The target is a TerB family tellurite resistance protein from Ignavibacteriota: MELTYKDKSEFLRGFLTLIRKDGAICNYERKMALIIGRHFGFAEDFCIEALDTLLENEYISEAPPVFSNREVARYFISETYNILEQIHELSLAELKWLDSVSQANHIDRRNFPFLLQLSENY

The starting design is an 87-residue minibinder: DEEKYFSSRQKKIISFIKKSSKEVLKKNGNSKNKDSLLLRARVVLMLIDDALDENNEEWSKFKTNEKLYDKFSRLKKRLIDFLKKNQ

Backbone model:
Amino acid sequence: MELTYKDKSEFLRGFLTLIRKDGAICNYERKMALIIGRHFGFAEDFCIEALDTLLENEYISEAPPVFSNREVARYFISETYNILEQIHELSLAELKWLDSVSQANHIDRRNFPFLLQLSENY
Amino acid sequence: DEEKYFSSRQKKIISFIKKSSKEVLKKNGNSKNKDSLLLRARVVLMLIDDALDENNEEWSKFKTNEKLYDKFSRLKKRLIDFLKKNQ
């Protein structure tokens, strides 16, 4: 699996959007975001500034990321869940947002057992 | 084993470290997803570093479990070597 530059940028943006959903960013989430940013080759100063302003930054889009293919999208949804679930149980808002990523990338939510607990209208 | 001395969160992190380190350090399974293994290795190293940090209040008693502490120290070294060889 190879990620394009846009995939890497969308991955970082998506992770930042996810961790701010609860209105607070814990130390583990901050460290994880810095690791992701460094892993994909983003400048550390850029990532630190993004994190320091994240909760109030209206310029970071909250739209679900769209990736170059479904394999990358599945990787994003599964890996971000697996990483964050170690720290805390994901909130309903976080789970709904991950579901929106699956929909935006045309992946059935049934591929992700942790999304099956979302309530569905009729 | 150590389950009575660790919180539910700590037990999850310990299990994740053990499982993910084994997956990353396997010889035969991982050439197709090298990027995902590198990211996982970096996350696992961060979690290990937090557990080994005696100034980390959550993990301050971890060093009293010498067997697990030594295991994490050895995993740290192996994961660092993995990153050096593969990035």

The site is mostly helical. The target offers a nonpolar patch (Met32, Ile35, Ile36, Ile83), the rings of Tyr28, His39 and Tyr75, and polar groups on Lys31, Glu79, Glu85 and Gln86. The binder's second helix covers most of this surface, while its first lies near target Glu85 and Gln86.

All structures and binding effects here are computed, and none has been tested experimentally. Each round mutates the template, meaning the best binder so far.

## Round 1: Arg9

In the first helix, Arg9 rests against target Tyr28 and Ile87. What does Arg9 to Trp do?

Prediction: The design ranks lower. Trp9 touches target Tyr28 but not Ile87, and that tyrosine's hydrogen bond switches from binder Glu58 to Asp50. A rigid ring may fit here less well than flexible arginine.

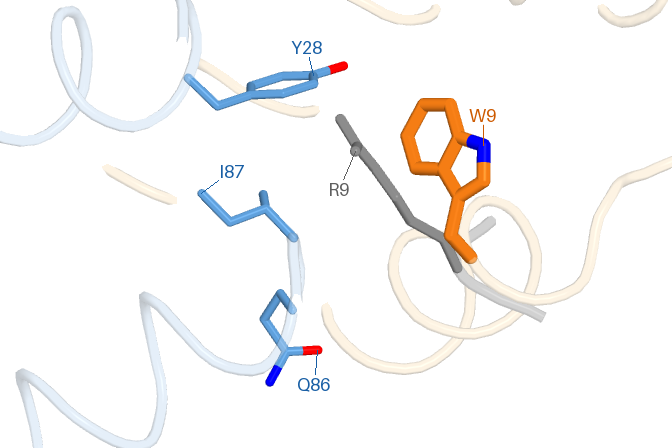
Arg9 to Trp (old side chain gray, new orange) beside target Tyr28, Gln86 and Ile87 (blue). Each close-up shows one of several predicted models, with close polar atoms joined by dashes; some don't hold up in repeat predictions, and the text doesn't count them.

## Round 2: Phe16, Arg40, Glu57

First-helix Phe16 touches target Gln86, second-helix Arg40 forms a salt bridge with target Glu79, and loop residue Glu57 has no lasting partner. How do Phe16 to Tyr, Arg40 to Asp and Glu57 to Lys fare?

Prediction: The modelled interaction gets weaker. Tyr16 keeps its contact, but Asp40 puts a negative charge beside target Glu79. Repulsion is a likely, though not isolated, cause.

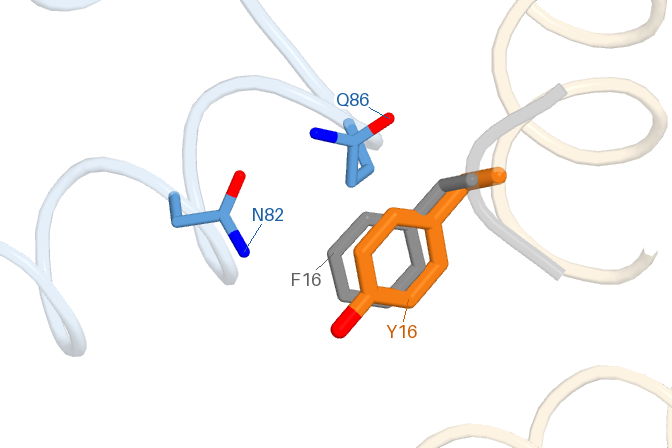
Phe16 to Tyr near target Asn82 and Gln86.

## Round 3: Leu39

Leu39, in the second helix, lies against target Ile36 and His39. What follows from Leu39 to Val?

Prediction: Predicted binding is improved, and this becomes the template. Val39 no longer reaches target Ile36, but binder Leu38 now meets target His39 and binder Val43 meets target Ile35. The shorter side chain may let its neighbors settle closer.

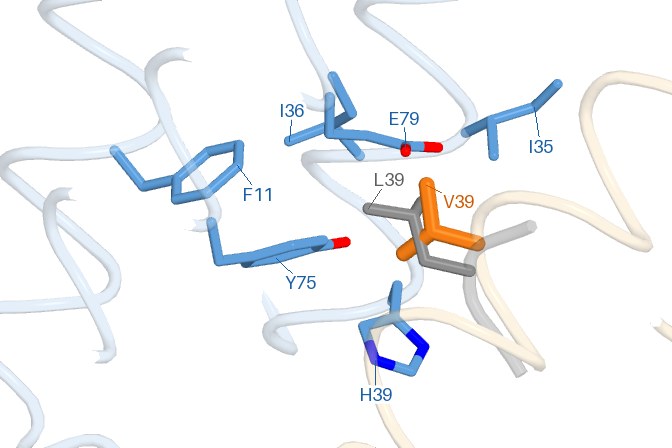
Leu39 to Val among target Ile35, Ile36 and His39.

## Round 4: Arg9, Ile13, Ser36

Arg9 and Ile13 in the first helix and Ser36 in the second touch target Ile87, Gln86 and Tyr75, respectively. What about Arg9 to Ile, Ile13 to Ser and Ser36 to Gly?

Prediction: This variant is predicted to bind worse. Ile9 retains its partner, but Ser13 and Gly36 hardly reach the target, so lost packing is a plausible cost.

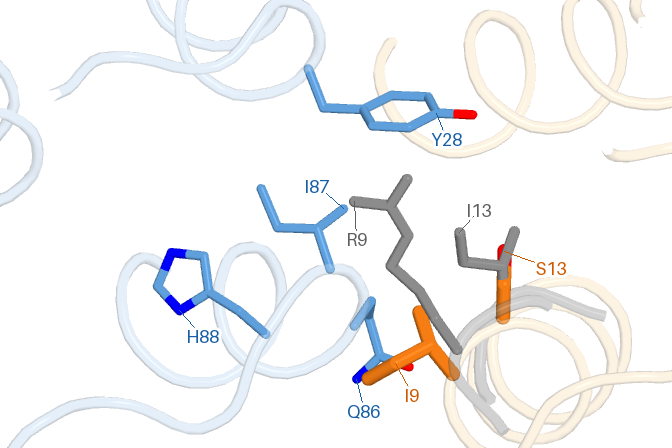
Arg9 to Ile and Ile13 to Ser near target Tyr28, Gln86 and Ile87.

## Round 5: Phe16, Arg42, Asp50

Phe16 meets target Gln86. In the second helix, Arg42 touches target Ile35, while Asp50 touches target Tyr28 and pairs with target Lys31. What comes of Phe16 to Tyr, Arg42 to Gln and Asp50 to Met?

Prediction: Predicted affinity decreases. Each keeps its packing partner, but the salt bridge disappears, and binder Val43 and Leu47 part from target Ile35 and Tyr28. Any of these losses could contribute.

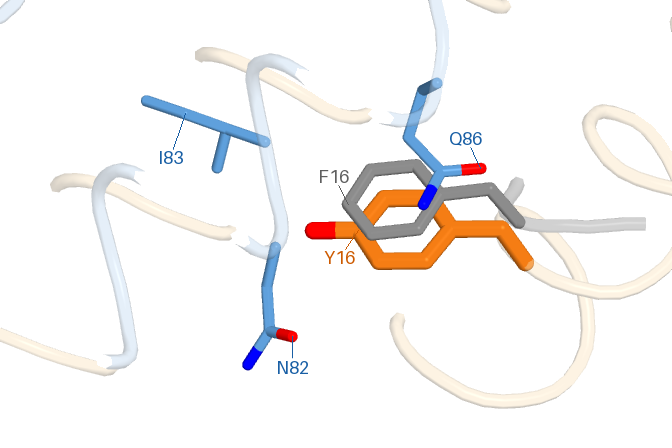
Phe16 to Tyr beside target Asn82, Ile83 and Gln86.

## Round 6: Lys12, Asp35, Arg42

First-helix Lys12 holds target Glu85 by a salt bridge and a hydrogen bond to its backbone. Second-helix Asp35 hydrogen-bonds to target His39, and Arg42 touches target Ile35. What do Lys12 to Gln, Asp35 to Gln and Arg42 to Leu do?

Prediction: The design ranks far lower. The binder shifts, and although Gln35 and Leu42 both reach target His39, Gln12 lets go of target Glu85. Removing the positive charges may be to blame.

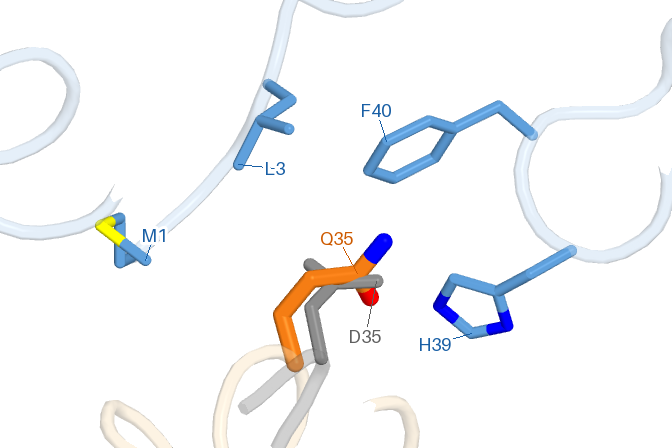
Asp35 to Gln near target His39 and Phe40.

## Round 7: Val39, Arg42, Asp50

Val39 contacts target His39, Arg42 target Ile35, and Asp50 target Tyr28 and Lys31. How do Val39 to Leu, Arg42 to Lys and Asp50 to Met fare?

Prediction: The modelled interaction gets stronger, and all three mutations enter the template. Leu39 regains target Ile36, Lys42 hydrogen-bonds to target His39, and Met50 lies along target Tyr28 and Lys31. Leu39 ranked below valine earlier, and Met50 was part of a losing set, so the gain may depend on Lys42 or on the combination.

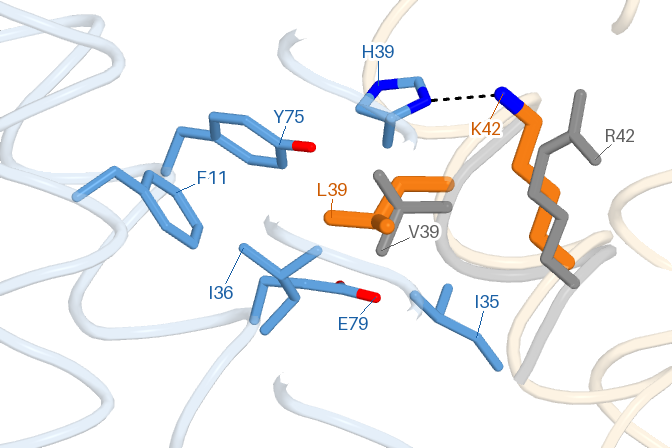
Val39 to Leu and Arg42 to Lys beside target Ile35, Ile36 and His39.

## Round 8: Phe16, Met46, Leu68

Second-helix Met46 nestles among target Lys31, Met32 and Ile35. Phe16 touches target Gln86, and fourth-helix Leu68 makes no consistent target contact. What about Phe16 to Tyr, Met46 to Ala and Leu68 to Val?

Prediction: Predicted binding is reduced. Contacts at 16 and 68 are unchanged, but Ala46 falls short of target Met32, probably leaving the nonpolar patch underfilled.

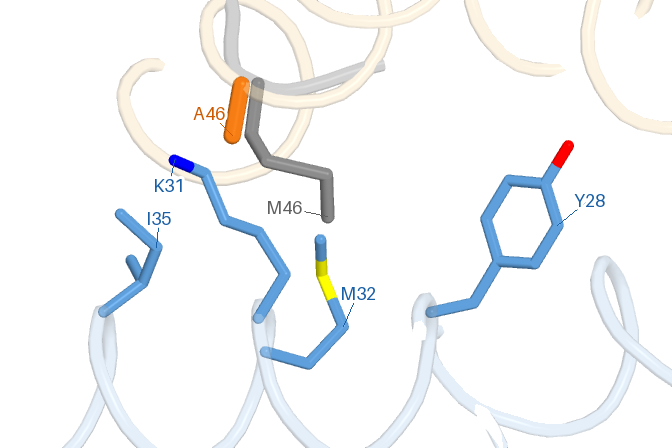
Met46 to Ala among target Lys31, Met32 and Ile35.

## Round 9: Leu39

Leu39 again sits against target Ile36 and His39. What does Leu39 to Glu do?

Prediction: It ranks far lower. The binder cannot be placed reliably, so its contacts are unknown. Burying a charge beside target Ile36 would presumably be costly.

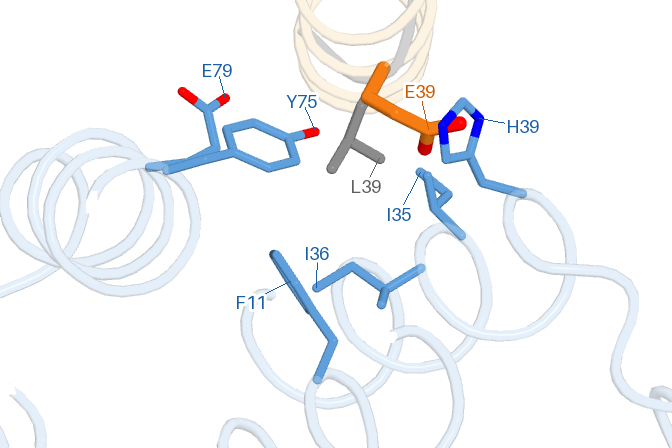
Leu39 to Glu, overlaid on the template's pose, near target Ile36 and His39.

## Round 10: Phe16, Ser36, Lys42

Phe16 and Ser36 touch target Gln86 and Tyr75, and Lys42 hydrogen-bonds to target His39. What follows from Phe16 to Tyr, Ser36 to Thr and Lys42 to Gln?

Prediction: The modelled interaction gets weaker. All three keep their partners, but binder Arg9 loses its packing and Lys12 its hydrogen bond. A looser first helix or the missing charge at 42 could be responsible.

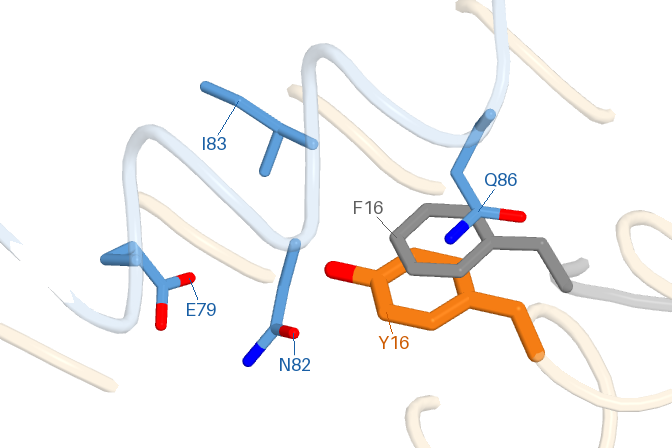
Phe16 to Tyr near target Glu79, Ile83 and Gln86.

## Round 11: Asp35

Asp35 hydrogen-bonds to target His39 and Tyr75. What happens with Asp35 to Gly?

Prediction: Predicted binding is essentially unchanged, and the template keeps Asp35. Glycine only grazes those residues. Their hydrogen bonds may add little over what water supplies.

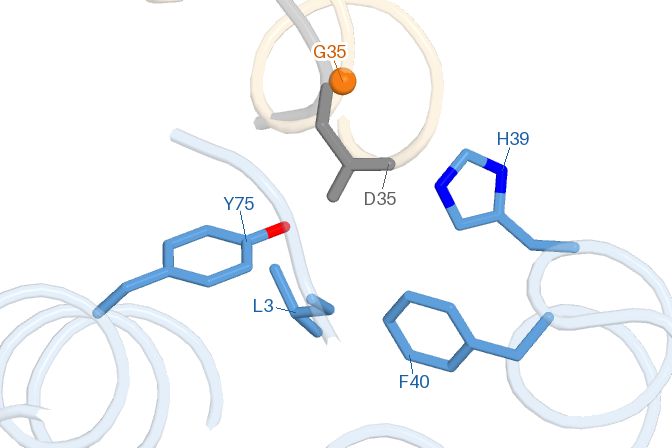
Asp35 to Gly beside target His39 and Tyr75.

## Round 12: Phe16, Lys42, Glu54

Phe16 meets target Gln86 and Lys42 target His39, while loop residue Glu54 has no stable partner. How do Phe16 to Tyr, Lys42 to Gln and Glu54 to Lys fare?

Prediction: Predicted affinity decreases sharply. Gln42 keeps the hydrogen bond but not the packing. Binder Ile13 and Leu47 also leave target Tyr28, and Met50 leaves target Lys31, suggesting a broad loosening that cannot be assigned to one mutation.

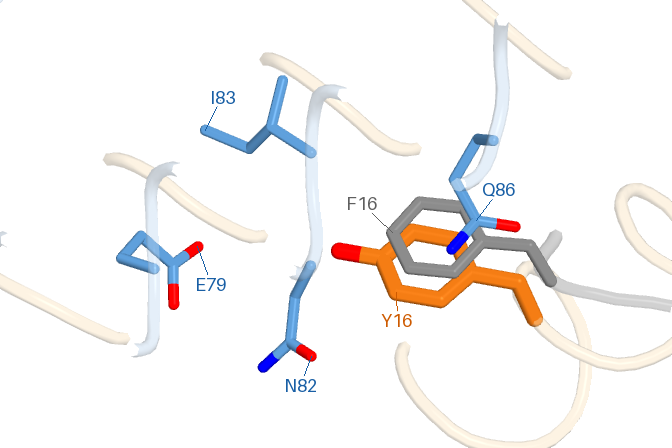
Phe16 to Tyr with target Asn82, Ile83 and Gln86.

## Round 13: Phe16, Lys32, Met46

Loop residue Lys32 shares a backbone hydrogen bond with target Met1. Phe16 touches target Gln86, and Met46 target Lys31, Met32 and Ile35. What about Phe16 to Met, Lys32 to Ala and Met46 to Asp?

Prediction: The variant is predicted to bind much worse. Asp46 gains a salt bridge to target Lys31 but loses target Met32, and Ala32 scarcely meets target Met1. The new pairing probably cannot repay placing a charge on a nonpolar patch.

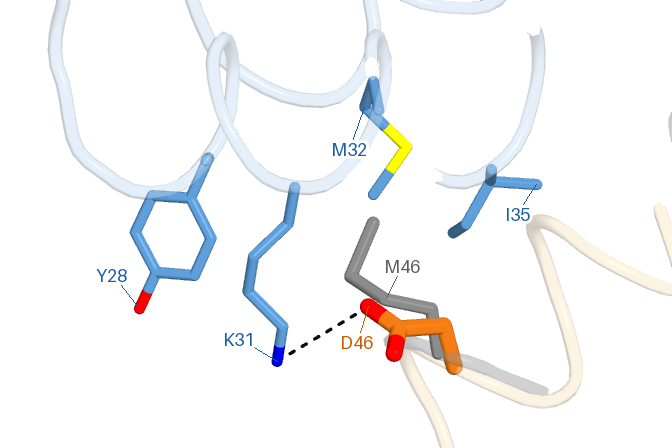
Met46 to Asp among target Lys31, Met32 and Ile35.

## Round 14: Lys42, Met46, Leu47

Along the second helix, Lys42 meets target His39, Met46 covers the patch around target Met32, and Leu47 leans on target Tyr28. What do Lys42 to Arg, Met46 to Leu and Leu47 to Glu do?

Prediction: The modelled interaction gets far weaker. Leu46 preserves methionine's contacts, but Arg42 approaches the like charge of target Arg38, and Glu47 hydrogen-bonds to target Tyr28 while binder Glu58 loses that ring. Either charged substitution could be costly.

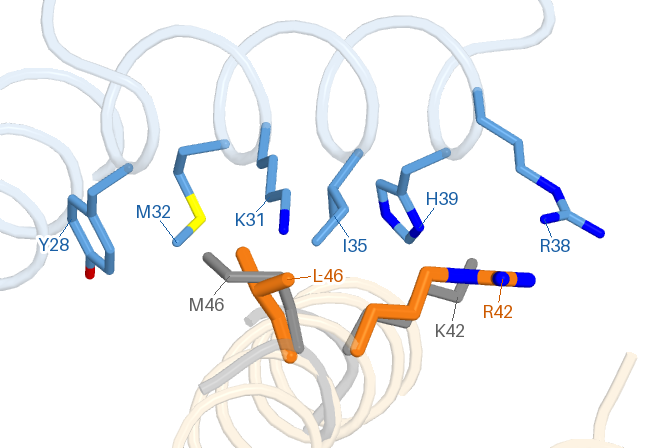
Met46 to Leu and Lys42 to Arg near target Met32, Ile35, Arg38 and His39.

## Round 15: Arg9, Leu39, Met50

Arg9 touches target Tyr28 and Ile87, Leu39 target Ile36 and His39, and Met50 target Tyr28 and Lys31. What comes of Arg9 to Lys, Leu39 to Tyr and Met50 to Arg?

Prediction: Predicted binding is greatly reduced. Tyr39 hydrogen-bonds to target Glu79 and Arg50 to the backbone of target Gln86 and Ile87, but the binder moves and its Lys12 loses target Glu85 entirely. The bulkier side chains may push it out of register.

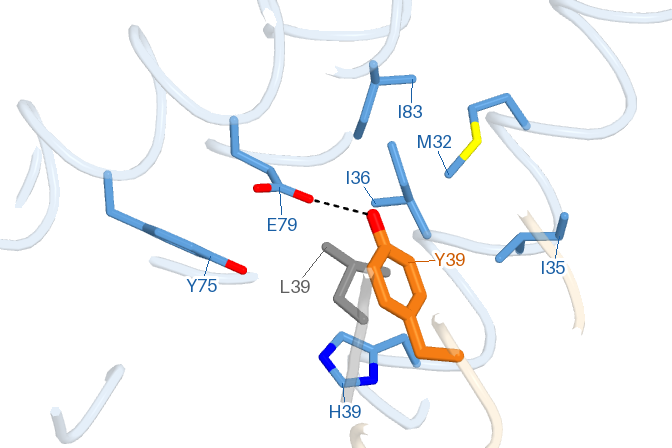
Leu39 to Tyr among target Ile36, His39 and Glu79.

## Round 16: Ser36

Ser36 rests on target Tyr75. What does Ser36 to Thr do alone?

Prediction: It ranks about the same, so serine stays. Threonine makes the same contact, and its extra methyl group apparently adds little.

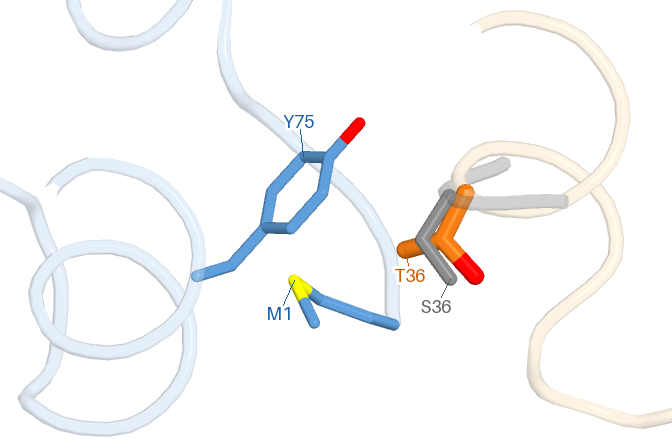
Ser36 to Thr beside target Met1 and Tyr75.

## Round 17: Ile13, Phe16, Lys42

Ile13 spans target Tyr28 and Gln86, Phe16 shares the latter, and Lys42 hydrogen-bonds to target His39. How do Ile13 to Tyr, Phe16 to Tyr and Lys42 to Met fare?

Prediction: Predicted affinity decreases steeply. Met42 lies against target Ile35 and His39 without the hydrogen bond, Tyr13 loses target Gln86, and binder Lys12 loosens its hold on target Glu85. Both helices may share the cost.

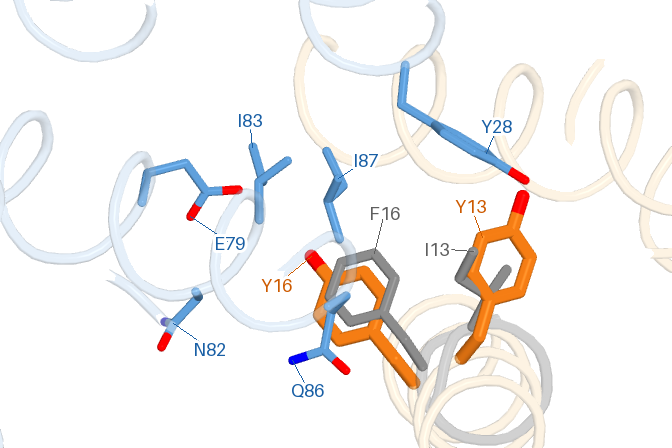
Phe16 to Tyr and Ile13 to Tyr near target Tyr28, Ile83 and Gln86.

## Round 18: Lys42

Lys42 both touches and hydrogen-bonds to target His39. What happens with Lys42 to Leu alone?

Prediction: The design ranks far lower. No dependable binding arrangement emerges. Leucine can neither carry a charge nor hydrogen-bond through its side chain, which suggests that lysine's polar tip matters.

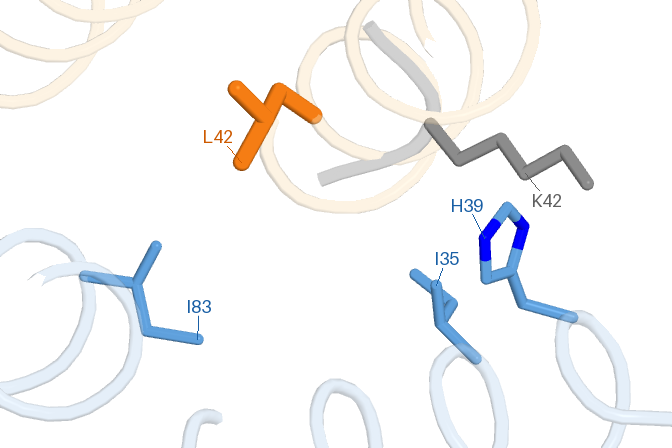
Lys42 to Leu, overlaid on the template's pose, near target Ile35, His39 and Ile83.

## Round 19: Val43

Second-helix Val43 touches target Ile83. What follows from Val43 to Ile?

Prediction: Predicted binding is about unchanged, and valine stays. Ile43 additionally reaches target Met32 and Ile35, so the contacts do not explain the lack of gain.

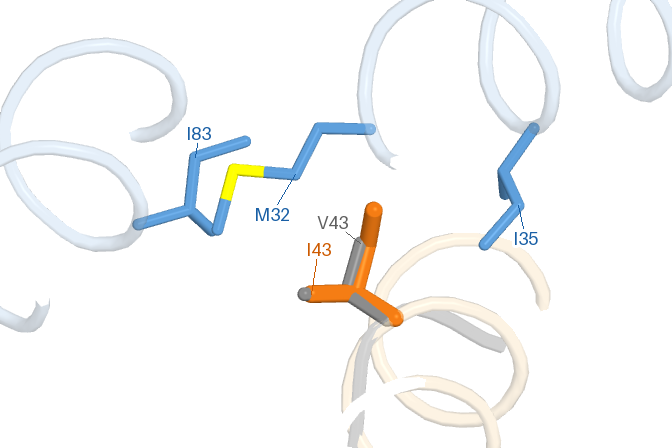
Val43 to Ile among target Met32, Ile35 and Ile83.

## What this target wants

The best design is the round 7 template, which ranks far higher than the start and differs from it by Arg42 to Lys and Asp50 to Met: DEEKYFSSRQKKIISFIKKSSKEVLKKNGNSKNKDSLLLRAKVVLMLIDMALDENNEEWSKFKTNEKLYDKFSRLKKRLIDFLKKNQ

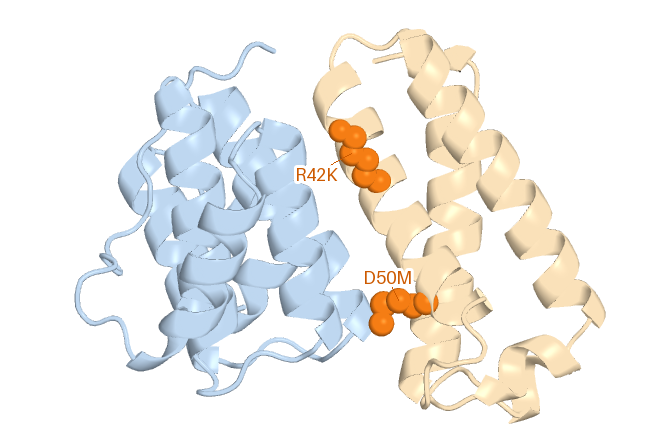
The final complex, with the target pale blue, the binder pale orange and side chains that differ from the start as orange spheres.

The predictions favor a second helix with a nonpolar face: leucine or valine at 39, valine or isoleucine at 43, and a long side chain such as Met46 over target Met32 and Ile35. Binder Leu47 and Met50 continue that face to target Tyr28, which also hydrogen-bonds to binder Glu58 and Trp59. At 42 they favor a long, positive side chain, with lysine reaching target His39 in the best design.

Around this core, that design pairs Lys12 with target Glu85 and Arg40 with target Glu79, and keeps Arg9, Ile13 and Phe16 on the surface formed by target Tyr28, Gln86 and Ile87. Binder position 35 tolerates glycine, and 36 threonine.

Single mutations argue against Glu39, Leu42 and Trp9 in the binder. Combined mutations warn less directly against acids at 40, 46 and 47, small residues at 13 and 46, tyrosine at 39, and other uncharged residues at 42. Tyr16 appears only in lower-ranking designs but never alone, so its own effect remains unknown.